User: The target is a PIN domain-containing protein from unclassified Euryarchaeota: MKLFVDTGPLVARVYRPDAHHRASIDVFRRLSAGDLPYRLLYTSNFVVDEVLTRLLYEGGHAGALQGLRLLRDSTVLRILHVTEEDEREADRVFSRFSDQRISYTDCTSKVLMDRHGIATAFSFDRDFEIMGCSRIP

The starting binder is a nanobody: QVQLQESGGGLVQAGGSLRLSCAASGNTSGIFFMGWYRQAPGKEREFVAGITRLGTKYADSVKGRFTISRDNAKNTVYLQMNSLKPEDTAVYYCAALDVDSEKFYWGQGTQVTVSS

Where does it sit?

Expert: On a helical surface spanning target residues D49 to D73, where L52, L56, Y57, L65 and L68 offer hydrophobic contact among charged neighbours. Numbering is sequential along each chain, with no antibody scheme. Every structure and binding outcome here is computed rather than measured. Each step mutates the parent, the best design so far.

User: Could V99R weaken the interaction with the target?

Expert: Yes, it is predicted to weaken it. In CDR3, V99 rests against target L68, and its backbone hydrogen-bonds to target R72. Arginine keeps the first contact and forms a salt bridge with target D49, but loses the hydrogen bond. Despite new contacts elsewhere, binder F32 and L54 lose their packing against D49, suggesting that arginine unsettles its neighbours. The parent stays.

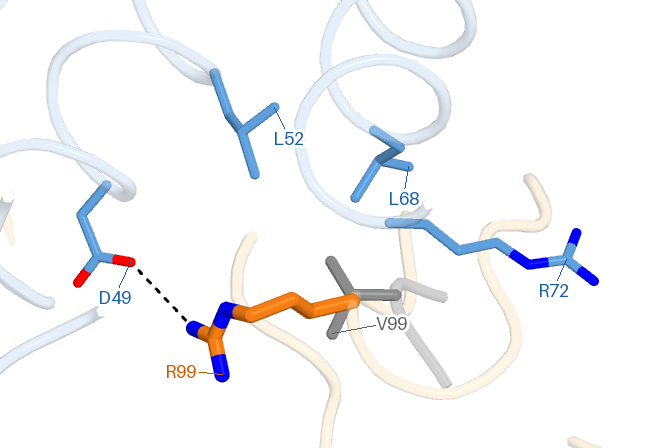
V99R near target D49, L52, L68 and R72, with the old side chain gray, the new one orange and target residues blue. Throughout, dashed lines are the polar contacts of just the one model drawn; the text follows the consensus of the predictions, so the two can differ.

User: Give a verdict on V99K: tighter, looser, or same binding?

Expert: About the same, as modelled. Lysine also pairs with target D49, but keeps both of valine's interactions and adds contact with target L52. Its slimmer tip may fit more easily than arginine's. With no clear gain, V99 stays.

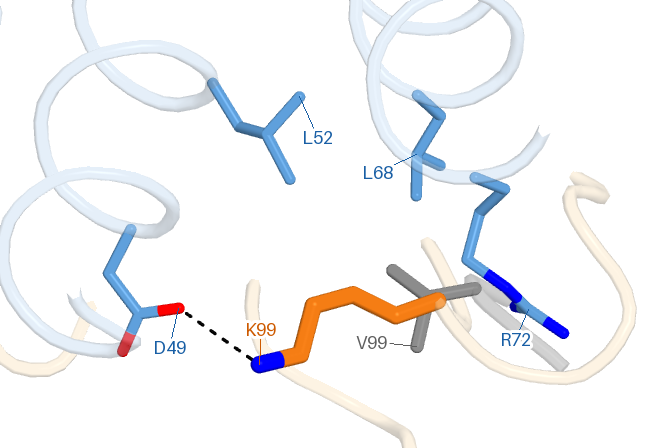
V99K near target D49, L52, L68 and R72.

User: How does G50E/L54V/D100Q compare with the parent in affinity?

Expert: It is predicted to fall far short and is dropped. In the parent's CDR2, G50 grazes target Y57 and L54 lies against target D49, E50 and T53; in CDR3, D100 skims target R72. The variant cannot be placed reliably. Glutamate may crowd the interface, or valine may lack reach, but their effects cannot be separated.

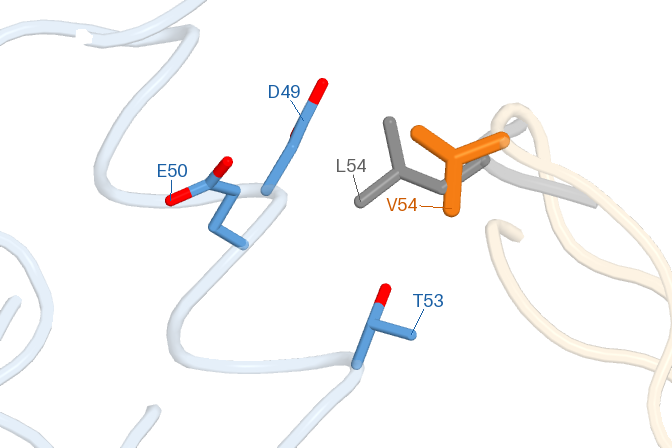
L54V overlaid on the parent's pose, near target D49, E50 and T53.

User: Could T52S/V99T weaken binding?

Expert: Yes, the predicted loss is large, so neither is kept. T52 in CDR2 hydrogen-bonds to target T53, and binder V99 meets target L68. No dependable binding mode emerges for the variant. Serine removes a methyl group, and threonine puts a hydroxyl at a hydrophobic contact; either might be costly.

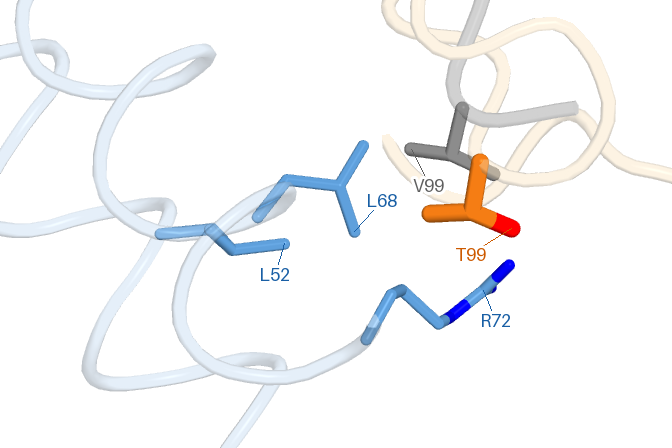
V99T near target L52, L68 and R72.

User: Is F32L tighter, looser, or the same?

Expert: Looser, by prediction, so F32 stays. Both side chains at this CDR1 position touch target D49 and L52, so the contacts don't explain it. Perhaps the broader ring fills the space better.

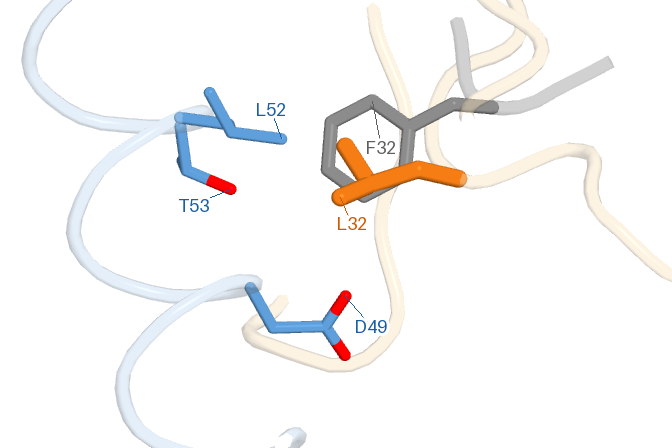
F32L near target D49, L52 and T53.

User: How does R53T compare with the parent?

Expert: Its expected binding falls far short. R53 in CDR2 forms a salt bridge with target D49, and the variant finds no convincing placement. Threonine is short and neutral, so this single mutation suggests that the charge pair anchors the loop. R53 stays.

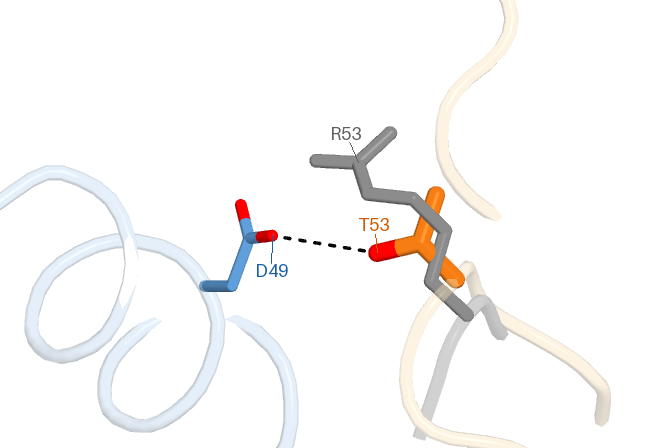
R53T near target D49.

User: Could I51V/E102V weaken the interaction?

Expert: Unlikely; it is predicted to strengthen it, and this becomes the parent. Position 51 in CDR2 only brushes target Y57 either way. In CDR3, E102 contacts target L68 and forms a salt bridge with target R69, whereas valine nestles against both. Nonpolar packing may be worth more than that bridge, though neither mutation can be credited alone.

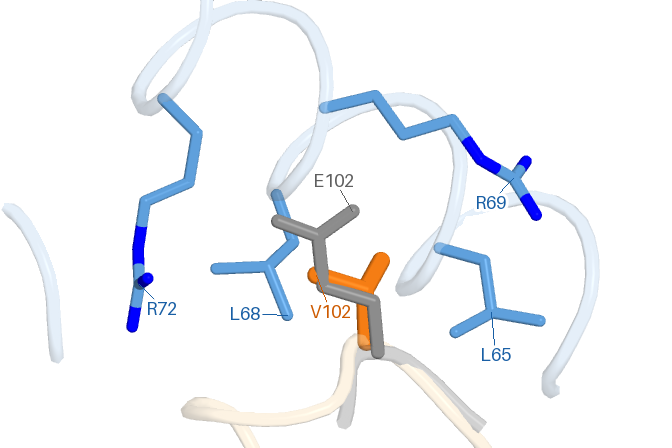
E102V near target L65, L68, R69 and R72.

User: What is the verdict on F33Y?

Expert: Tighter, as computed, and it is carried forward. Either ring at this CDR1 position lies against target L56 and Y57. Tyrosine preserves that packing and adds a hydroxyl, but no new contact of its own explains the gain.

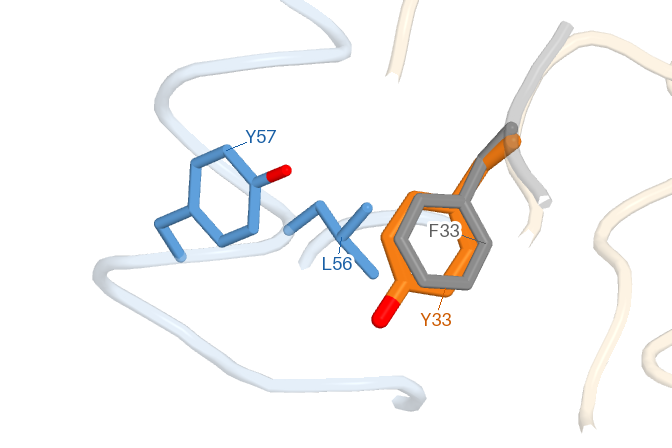
F33Y near target L56 and Y57.

User: How does Y33W/G50Y compare with the parent?

Expert: It falls far short in predicted affinity and is discarded. In the parent, Y33 covers target L56 and Y57, while the G50 backbone now hydrogen-bonds to that same tyrosine. The variant's position is uncertain. Both mutations add bulk around target Y57, so crowding is plausible.

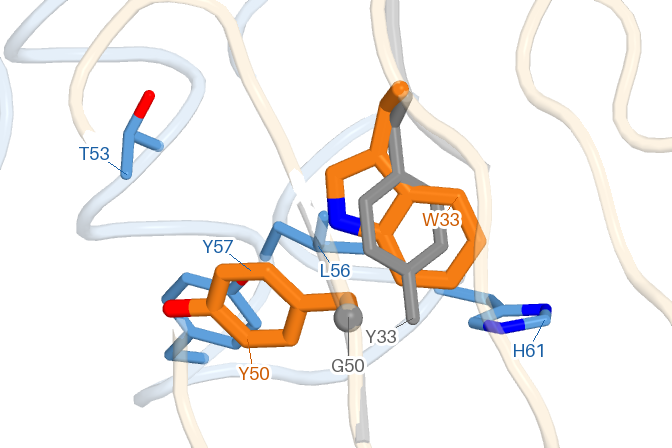
Y33W/G50Y overlaid on the parent's pose, near target T53, L56, Y57 and H61.

User: Could L97Y weaken binding?

Expert: Yes, severely, according to the prediction. L97 in CDR3 makes only glancing contact with target A64 and L65, yet tyrosine leaves no trustworthy complex. The ring may not fit, or it may reshape the loop. L97 stays.

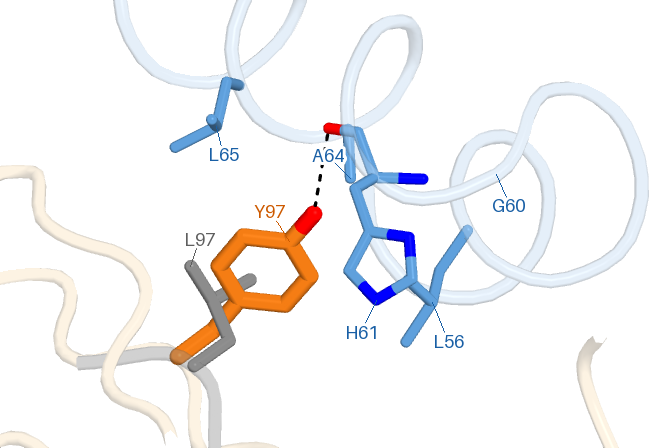
L97Y near target L56, H61, A64 and L65.

User: Give a verdict on T56P/K57H/V102R.

Expert: Tighter, as modelled, and all three enter the parent. In CDR2, position 56 has no lasting target contact before or after, and binder H57 leans on target Y57 as lysine did. Binder R102 keeps target L68, trades packing on target R69 for R72, and forms a salt bridge with target D73. Arginine's long stem and charged tip seem suited to this patch, although the CDR2 mutations may contribute.

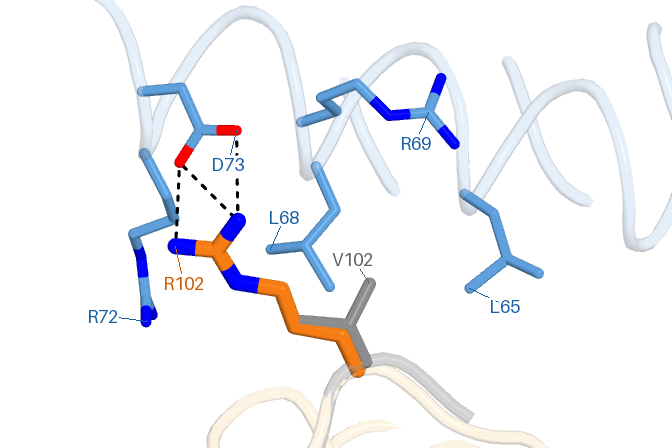
V102R near target L68, R69, R72 and D73.

User: How does L97N/F104D compare with the parent?

Expert: It is expected to bind far more weakly and is dropped. In the parent's CDR3, F104 sits against target L56, H61 and L65, with L97 at the fringe of target A64 and L65. The variant has no reliable arrangement. Both replacements are polar, which probably suits this largely hydrophobic patch poorly.

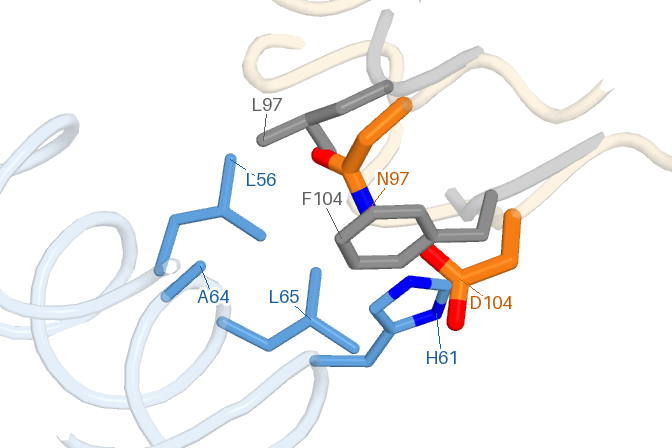
L97N/F104D overlaid on the parent's pose, near target L56, H61, A64 and L65.

User: Could R102K/F104L weaken the interaction?

Expert: Yes, a large weakening is predicted, so the parent stands. Lysine retains target L68 but loses target R72 and the bridge to D73. Leucine retains target H61 but loses target L56 and L65. Both mutations look conservative, yet both shed contacts, and either could drive the decline.

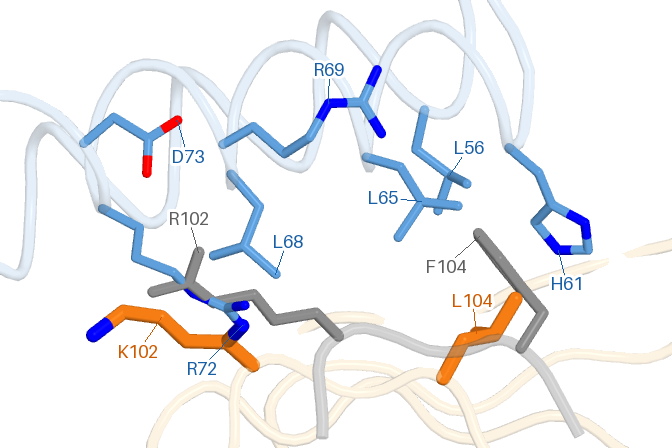
R102K/F104L near target L56, H61, L65, L68, R72 and D73.

User: Is V51I/H57R/R102E tighter, looser, or the same?

Expert: Looser, by prediction, and it is not kept. Binder I51 still skims target Y57, and binder R57 packs there as histidine did. Glutamate keeps target L68 and pairs again with target R69, giving up R72 and D73. That exchange is the likeliest cause, though it is not isolated.

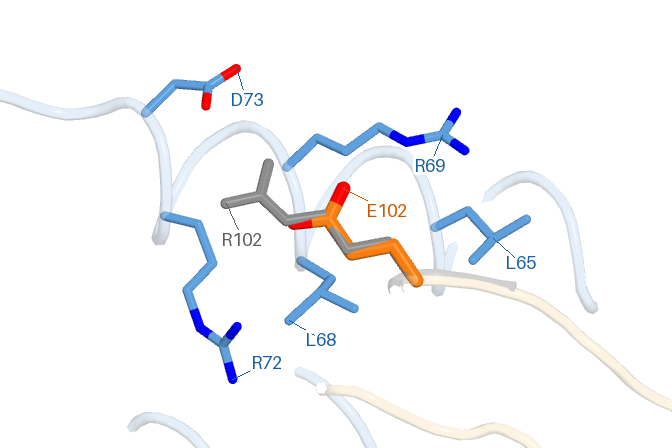
R102E near target L68, R69, R72 and D73.

User: How does R102Q/K103R compare with the parent?

Expert: It matches it closely in predicted affinity, so the parent stays. Glutamine keeps target L68, loses target R72, and replaces the salt bridge to target D73 with a hydrogen bond. Position 103 in CDR3 hardly reaches target L65 either way. A neutral partner for D73 may therefore suffice.

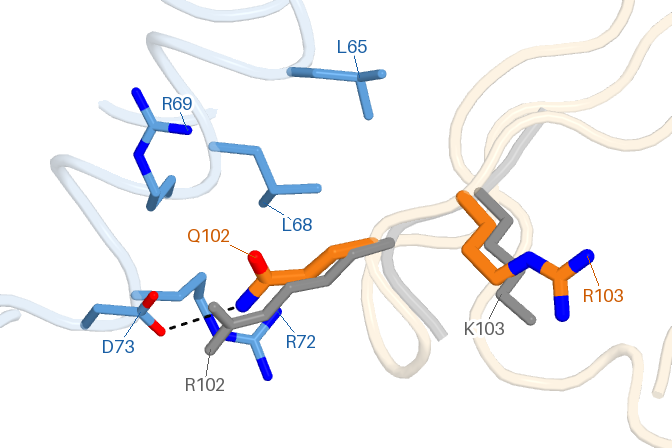
R102Q/K103R near target L65, L68, R72 and D73.

User: Which design is best overall?

Expert: The one carrying F33Y/I51V/T56P/K57H/E102R, predicted to bind far better than the start, with a confidently modelled interface.

Its sequence is: QVQLQESGGGLVQAGGSLRLSCAASGNTSGIFYMGWYRQAPGKEREFVAGVTRLGPHYADSVKGRFTISRDNAKNTVYLQMNSLKPEDTAVYYCAALDVDSRKFYWGQGTQVTVSS

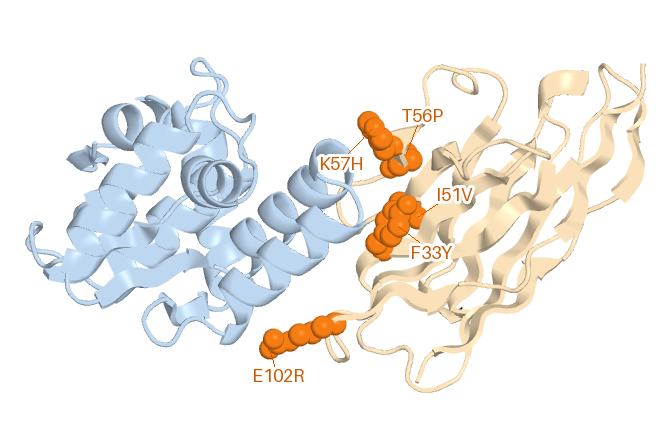
The final complex, with the target pale blue, the binder pale orange and side chains that differ from the start as orange spheres.

User: What does this target want from a binder?

Expert: The predictions favor aromatic packing: binder F32 on target L52, Y33 on target L56 and Y57, and F104 on target L56, H61 and L65. The framework adds Y37 and W106 at target H61, and F47 at target Y57, though these are never varied.

Around that core, they favor binder R53 paired with target D49, and a residue at binder 102 that lies along target L68 while reaching D73, such as arginine or perhaps glutamine. Binder 99 accepts valine or lysine. The case for keeping binder G50, T52 and L54, and for adopting V51, P56 and H57, rests only on combined mutations.

In the binder, the predictions disfavor threonine at 53, leucine at 32, tyrosine at 97 and arginine at 99. Less directly, they argue against added bulk at 50 and a smaller or charged side chain at 104.